User: Here are a target, a BIG2 domain-containing protein from a Lachnospiraceae bacterium, and a 90-residue minibinder. How does the binder sit?

Target: MKKYAALLVLSLALAGCGKETDYVKSMELDEKNITVETDDIEDVEVRVEIVGNASREVTAVSSDPSLVSVEAWEDDEEPGLSYVDLETFEGTGEAEVTITSVGKDKNDREITEKVKVTVVDTPLEDDEDEAE

Starting binder: SLEELSPSEVRIRRIRVKRILKPIIVIRLRRAGMSQREARRAAKQILKEDRRLRKLINKVAKNPTPENIRELLEYLFELIREEIRRWRRQ

Computed backbone of the complex, before any changes:
């Protein structure tokens, strides 16, 4: 009885250990640390490699959307290329942008990468000519 | 006071001008044959690194007269033409 029960459990475990044919193989960013001026636009390129028919999409979330707002979207020509567009406002400081694969890797886990964004004051001295 | 205009007012208008200019640059470069990725990288470099363009953007942001907008666009299209020539030599 124990012998047959252990064989059954092993058989069920092996049957449930099916092959993952569609998965996100990797996600790579072109930059993980960026400095951006206030009141400006920027982006980060993200490359997702897949096996099979996994999703190539990514999502992006800012730790401080009032400092740095973000939007992720896919390139219209190159499969697996996405952009995370960044916009800054008047505040300075640091925010963390978390980029997450929509598809799962071969271990059924999301791939997550982080970008440190440092927002600095604009260094230009255009203020003197504009003062009244 | 030395500073009567708020820096945040200029910076807010600057981002709005850049939001308009970026797709103009990208579209023109793509029509010349650049890929979207190439066009976006070139647009980013143009908007970030050209000192005269930065000054013209700020000028329009503070005072968006037809004359200021014309000067900005004329110089921008010169930069776009230079970028297309550089790209074609590769």
């Amino acid at each position: 009885m124990k012998k047959y029960a252990a064989l059954l459990v092993l058989s069920l475990a092996l049957a449930g250990c099916g092959k993952e044919t569609d998965y996100v193989k990797s996600m790579e960013l072109d930059e993980k640390n960026i400095t951006v001026e206030t009141d400006d636009i920027e982006d980060v390129e993200v490359r997702v490699e897949i096996v099979g028919n996994a999703s190539r999409e990514v999502t992006a979330v800012s730790s401080d959307p009032s400092l740095v707002s973000v939007e992720a979207w896919e390139d219209d020509e190159e499969p697996g290329l996405s952009y995370v567009d960044l916009e800054t406002f008047e505040g300075t400081g640091e925010a963390e942008v978390t980029i997450t694969s929509v598809g799962k890797d071969k271990n059924d886990r999301e791939i997550t990468e982080k970008v440190k964004v440092t927002v600095v004051d604009t260094p230009l001295e255009d203020d003197e000519d504009e003062a009244e | 006071s030395l500073e009567e205009l708020s820096p945040s007012e200029v910076r807010i208008r600057r981002i709005r001008v850049k939001r308009i200019l970026k797709p103009i640059i990208v579209i023109r470069l793509r029509r010349a044959g650049m890929s979207q990725r190439e066009a976006r990288r070139a647009a980013k470099q143009i908007l970030k690194e050209d000192r005269r363009l930065r000054k013209l953007i700020n000028k329009v942001a503070k005072n968006p007269t037809p004359e200021n907008i014309r000067e900005l666009l004329e110089y921008l299209f010169e930069l776009i033409r230079e970028e297309i020539r550089r790209w074609r030599r590769q």

Model: All structures and binding outcomes here are computed predictions, not measurements. The binder lays basic helices across acidic strands and loops. Its first helix sets R14, I15 and K18 against the target's E37 to I41, while R19 reaches the target's E87 and R30 the target's D76 and E77. Its second helix brings Q36, R37, R40, R41, K44 and K48 to the target's E42, D43, E45, D85 and the stretch from W73 to E77.

User: How does R14H change affinity?

Model: It probably lowers it sharply. The binder's R14 forms a salt bridge with the target's E37 and hydrogen-bonds to the backbone of T38 and D39. Histidine, shorter and mostly neutral, only grazes D39.

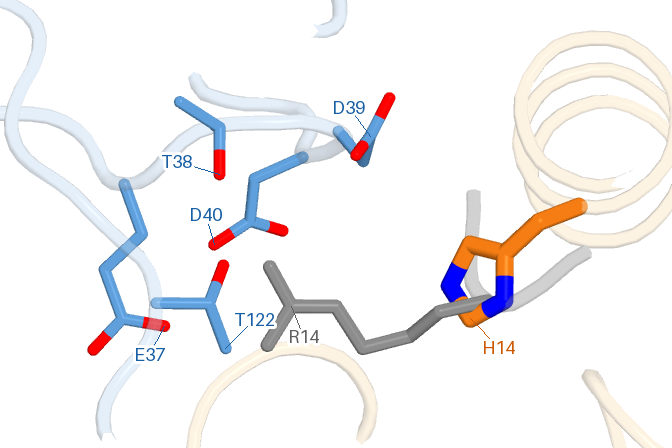
R14H beside the target's E37, T38 and D39, with the old side chain gray, the new one orange and target residues blue. In every panel, a dashed line is a polar contact in that particular model; only those that persist from model to model count as bonds in the text.

User: Would one expect I15F to bind less well than the baseline?

Model: Yes, much weaker binding is expected. The binder's I15 rests against the target's D39, D40, I41 and E87. Phenylalanine loses E87, and the neighboring R14 loses its hydrogen bond to the target's T38, suggesting that the ring fits poorly.

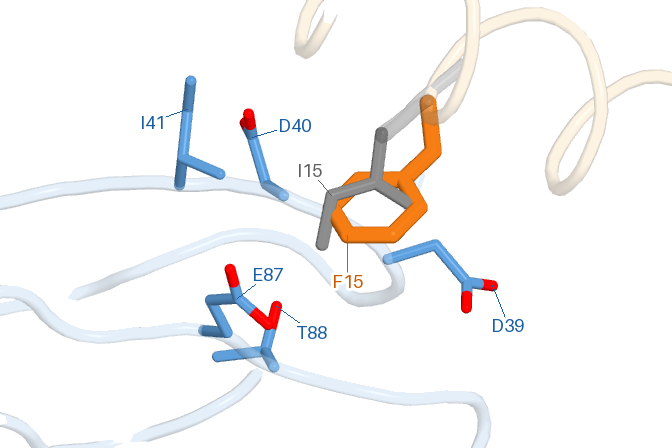
I15F with the target's D39, D40, I41 and E87.

User: How does binding shift, if at all, with R41H?

Model: The prediction shifts far downward. The binder's R41, in the second helix, pairs with the target's E45, and histidine probably lacks the charge and reach to replace it. No reliable placement emerges for the variant.

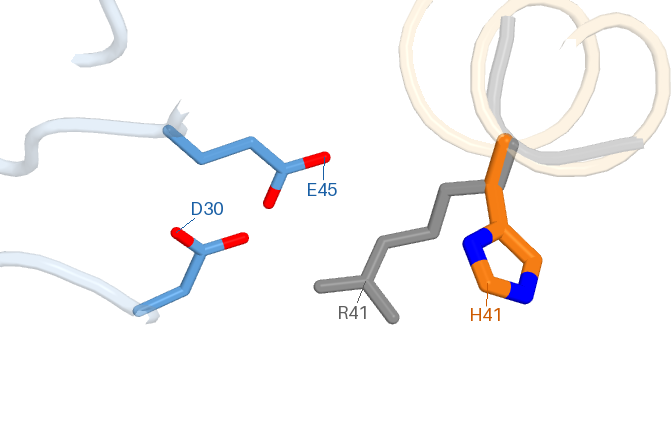
R41H laid onto the baseline pose, near the target's D30 and E45.

User: Is binding better after R30F+R37H, or not?

Model: It is predicted to be far worse. The binder's R30 pairs with the target's D76 and E77, and its R37 pairs with E45 and leans on L81. Neither replacement keeps a stable contact, and the binder docks differently. Either mutation could be responsible.

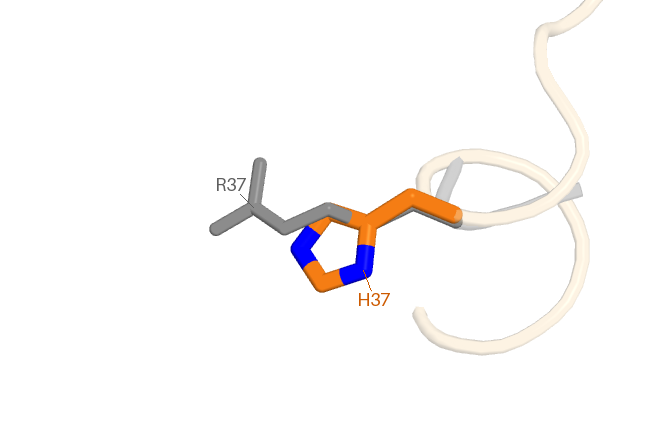
R37H with the old binder laid onto the new pose, and no target residue close enough to draw.

User: State how R14K alters the interaction.

Model: The modelled interaction is greatly diminished, and the pose becomes uncertain. Lysine keeps the charge but lacks arginine's broad guanidinium group, which can donate several hydrogen bonds at once. Together with R14H, this suggests that the target's E37 to D39 stretch needs that geometry as well as charge.

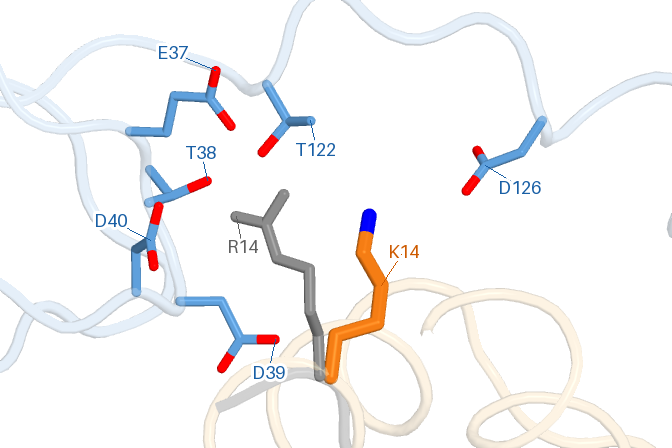
R14K laid onto the baseline pose, by the target's E37, T38 and D39.

User: What does Q36H+R37W do to affinity?

Model: It probably lowers it greatly. The binder's Q36 lies against the target's W73 and hydrogen-bonds with D75, D76 and E77. Rings here and at binder position 37 may disrupt those bonds and the pairing with the target's E45, but there is no dependable pose to show it.

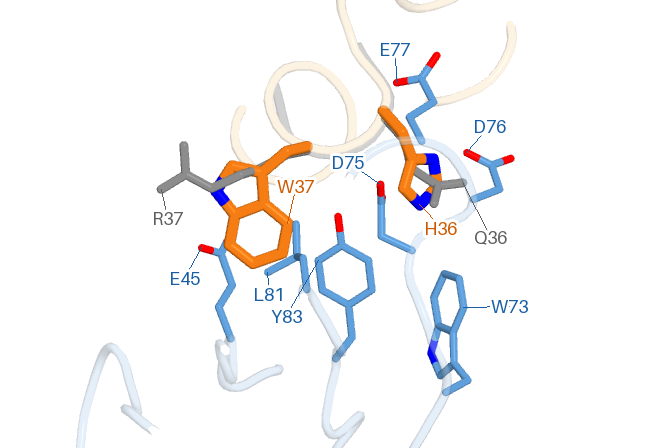
Q36H+R37W laid onto the baseline pose, among the target's E45, W73, D75, D76 and E77.

User: Is E4D+R30Q predicted to bind less well than the baseline?

Model: Yes, far weaker binding is predicted, in a different pose. Binder position 4, in a loop, has no lasting target contact before or after. Glutamine at 30 gives up the salt bridges to the target's D76 and E77, making it the likelier cause, though it isn't tested alone.

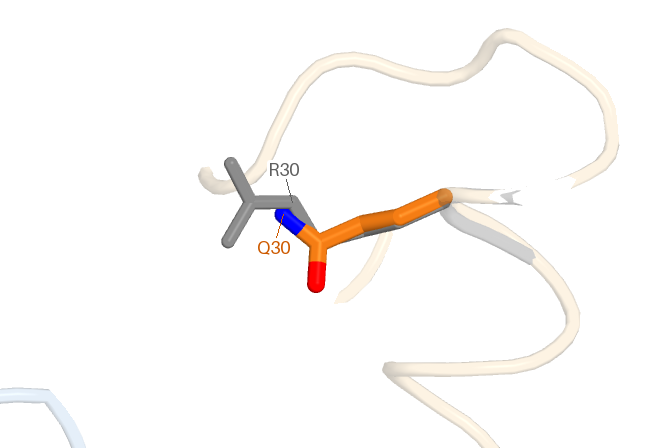
R30Q with the old binder laid onto the new pose, and no target residue within drawing range.

User: Which way, if any, does K18I move binding?

Model: Steeply downward in the prediction, with no trustworthy pose. The binder's K18 lies along the target's D40 and I41 and forms a salt bridge with D40. Isoleucine offers hydrocarbon for packing but nothing for the carboxylate, which may explain the drop.

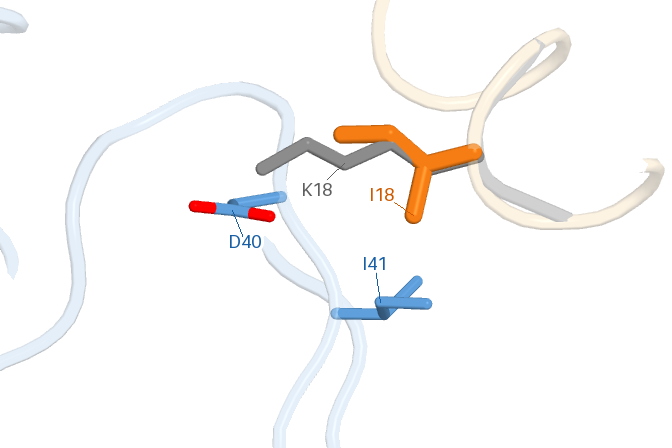
K18I laid onto the baseline pose, next to the target's D40 and I41.

User: Does Q36R improve binding, or not?

Model: No, computed binding is much worse, and the placement is unresolved. A positive charge might seem suited to the target's D75, D76 and E77, but the binder's glutamine already hydrogen-bonds there. The longer arginine may not fit beside the target's W73.

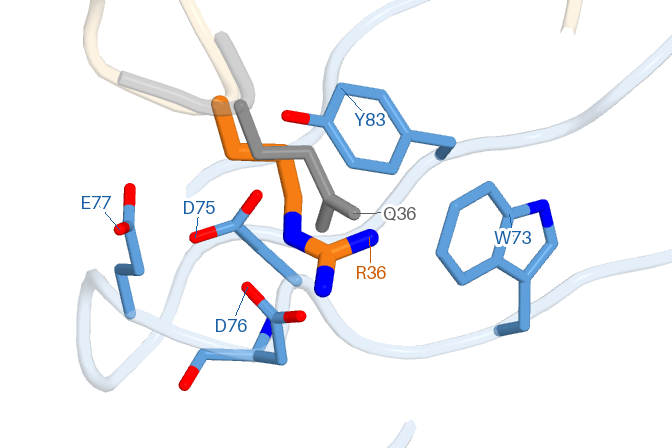
Q36R laid onto the baseline pose, with the target's W73, D75, D76 and E77.

User: Describe the effect of R40N+R54I on the interaction.

Model: It is predicted to be severely weakened, with no settled pose. The binder's R40 bridges the target's D43 and D85 while lying against W73 and Y83. Its R54, in the third helix, pairs with the target's E37. Both charges go at once, so their shares can't be separated.

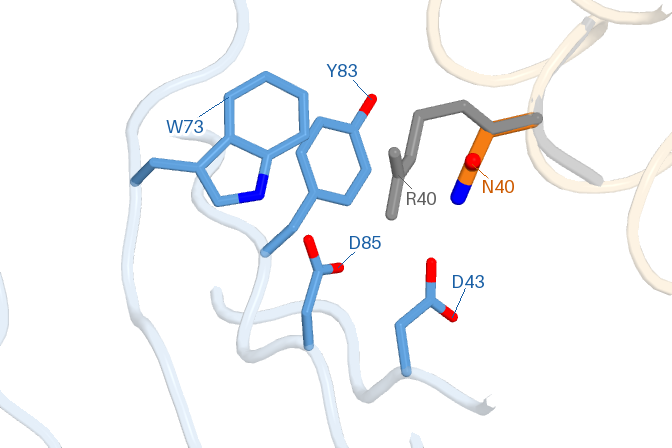
R40N laid onto the baseline pose, amid the target's D43, W73, Y83 and D85.

User: How does R37E affect affinity?

Model: It probably reduces it drastically. The binder's R37 sits near a like charge, the target's R47, so a reversal could look attractive. Yet glutamate finds no stable partner, and the binder settles differently. Pairing with the target's E45 and resting on L81 apparently outweigh that repulsion.

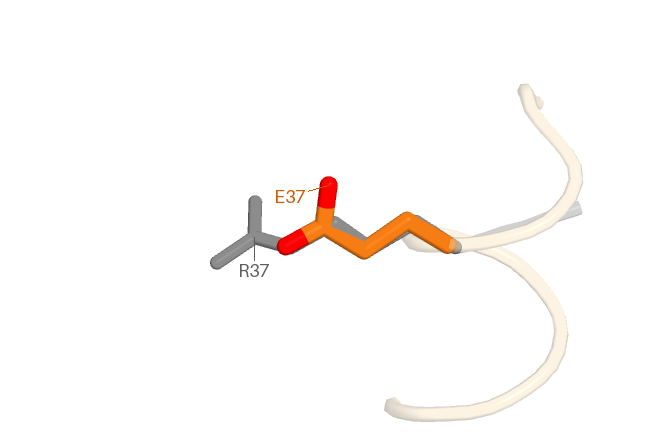
R37E with the old binder laid onto the new pose, and no target residue near enough to show.

User: Would one expect R19I to bind less well than the baseline?

Model: No, better binding is expected, and this becomes the baseline. The binder's R19 has a salt bridge with the target's E87, whereas isoleucine just brushes I41 and E87. Elsewhere, the binder's K62 gains a salt bridge with the target's D127. A compact side chain may let the first helix seat better, though the contacts don't fully explain the gain.

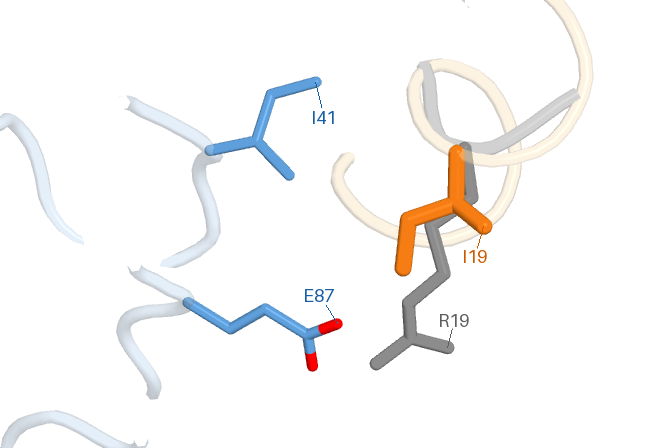
R19I near the target's I41 and E87.

User: How does binding shift, if at all, with R13A+R14M?

Model: The prediction shifts downward. In the new baseline, the binder's loop residue R13 pairs with the target's D39 and E90, and R14 also reaches D40 and T122. Neither replacement holds on to the target, and the binder's I15 loses contacts too. New ones from the binder's R11 and K18 apparently compensate only partly.

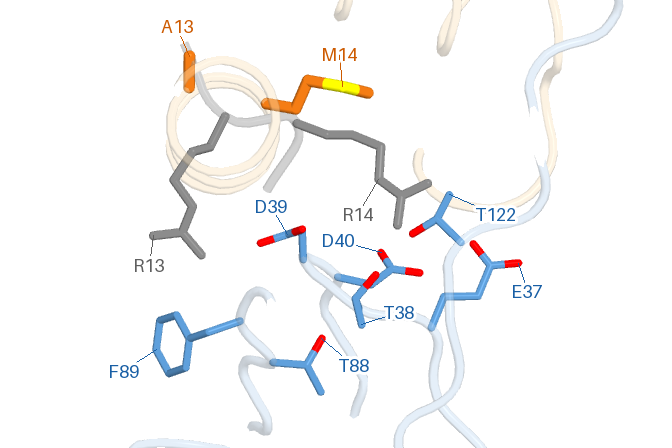
R13A+R14M with the target's E37, T38, D39, D40 and T122.

User: Is binding better after K22R+R40M, or not?

Model: It is modelled as far worse, with the binder docked another way. The binder's K22 rests on the target's I41, and neither new residue keeps a regular contact. Methionine cannot form R40's salt bridges to the target's D43 and D85, a plausible cause that this pair doesn't isolate.

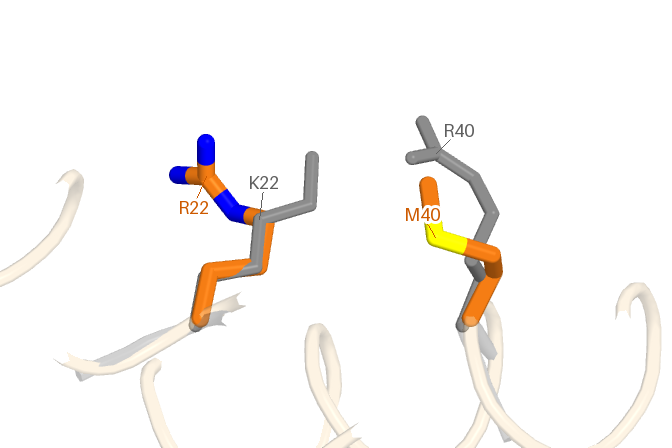
K22R+R40M with the old binder laid onto the new pose, and no target residue close enough to appear.

User: State how K18P alters the interaction.

Model: The predicted interaction is greatly diminished. Proline, which tends to distort helices, loses the salt bridge to the target's D40 and only skims D39 and I41. The binder slides, its R16 finding the target's E87 and F89 while its R13 and R14 lose salt bridges. As with K18I, the missing charge probably matters.

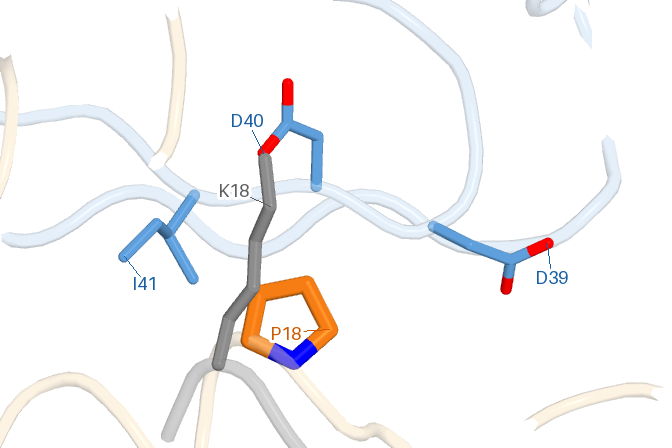
K18P beside the target's D39, D40 and I41.

User: How does V10I change affinity?

Model: It probably leaves it about the same, so the baseline stays. This binder loop position has no persistent target contact with either side chain. The binder's K62 loses its salt bridge to the target's D127, which suggests that link counts for little.

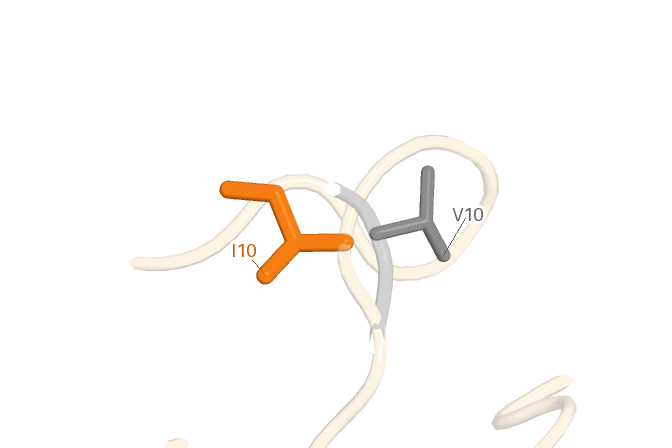
V10I, with no target residue close enough to draw.

User: Is R40M+K44E expected to bind less well than the baseline?

Model: Yes, much weaker binding is predicted, with no convincing pose. The binder's R40 loses its charge, and K44, which pairs with the target's E42 and D43, turns negative. Lost attraction and new repulsion could both contribute.

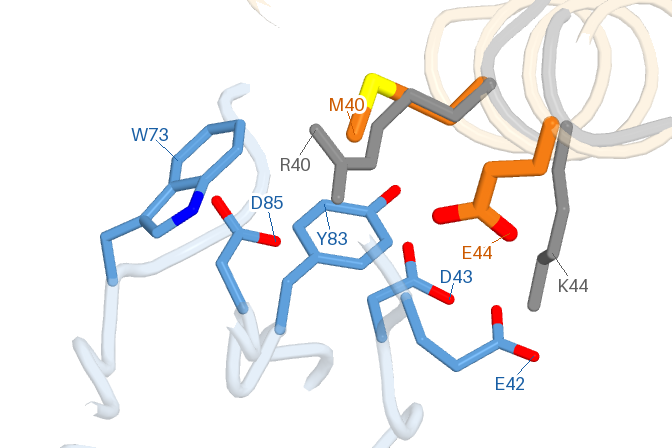
R40M+K44E laid onto the baseline pose, facing the target's E42, D43, W73, Y83 and D85.

User: Which way, if any, does K22R+I46F move binding?

Model: Upward in the prediction, and both mutations join the baseline. The binder's R22 rests on the target's I41 as lysine does, and position 46, in the second helix, has no consistent target contact either way. The contacts don't explain the gain, and neither mutation can take sole credit. K22R's presence here does point toward R40M as the trouble in their earlier pairing.

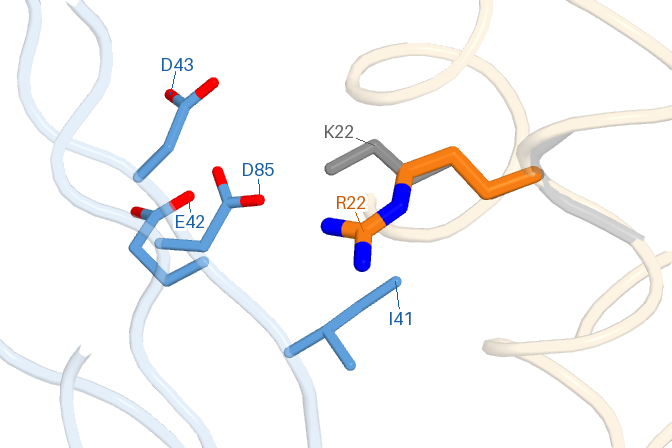
K22R with the target's I41, E42, D43 and D85.

User: Does I15L improve binding, or not?

Model: No, predicted binding is worse. Leucine keeps the target's D39 and D40 but trades I41 and E87 for F89, and the backbone hydrogen bond to D39 disappears. The binder's R14 also loses contacts. As with I15F, isoleucine's particular shape seems to help seat its neighbor.

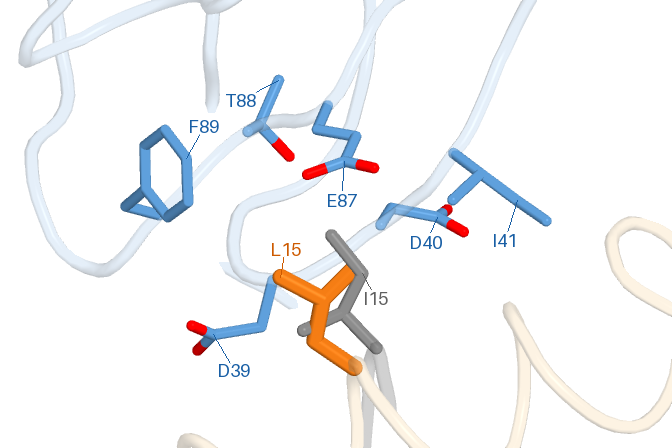
I15L among the target's D39, D40, I41, E87 and F89.

User: Which design comes out best overall?

Model: The one carrying R19I+K22R+I46F, which has a confidently modelled interface and is predicted to bind better than the start.

Final binder: SLEELSPSEVRIRRIRVKIILRPIIVIRLRRAGMSQREARRAAKQFLKEDRRLRKLINKVAKNPTPENIRELLEYLFELIREEIRRWRRQ

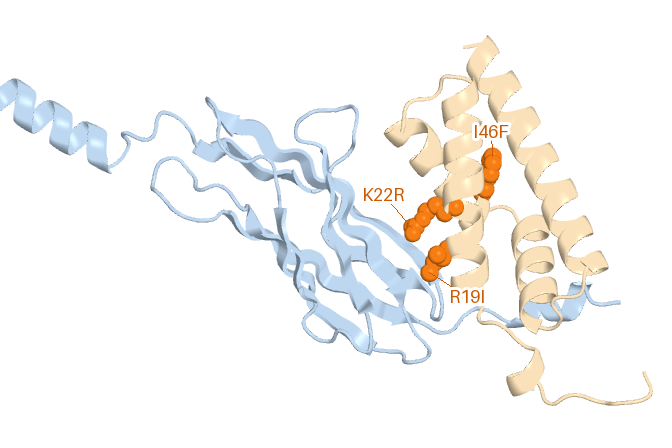
The whole final complex, with the target pale blue, the binder pale orange and the side chains that differ from the start as orange spheres.

User: What does this target want from a binder?

Model: The predictions favor precisely placed positive side chains against its acidic surface. On the binder's first helix, they favor arginine at 14 for the target's E37 to D40, isoleucine at 15 for close packing, and lysine at 18 for the target's D40. On the second, they favor glutamine at 36 by the target's W73 to E77, and arginines at 37 and 41 for E45. The binder's R13, R30, R40, K44 and R54 also look worth keeping, though that evidence comes only from paired mutations.

Charge isn't favored everywhere: isoleucine does better than arginine at binder position 19, and R22 with F46 helps as a pair. The predictions argue against neutralizing or reversing the central charges, putting proline at 18 or arginine at 36, and assuming that similar residues are interchangeable at 14 and 15.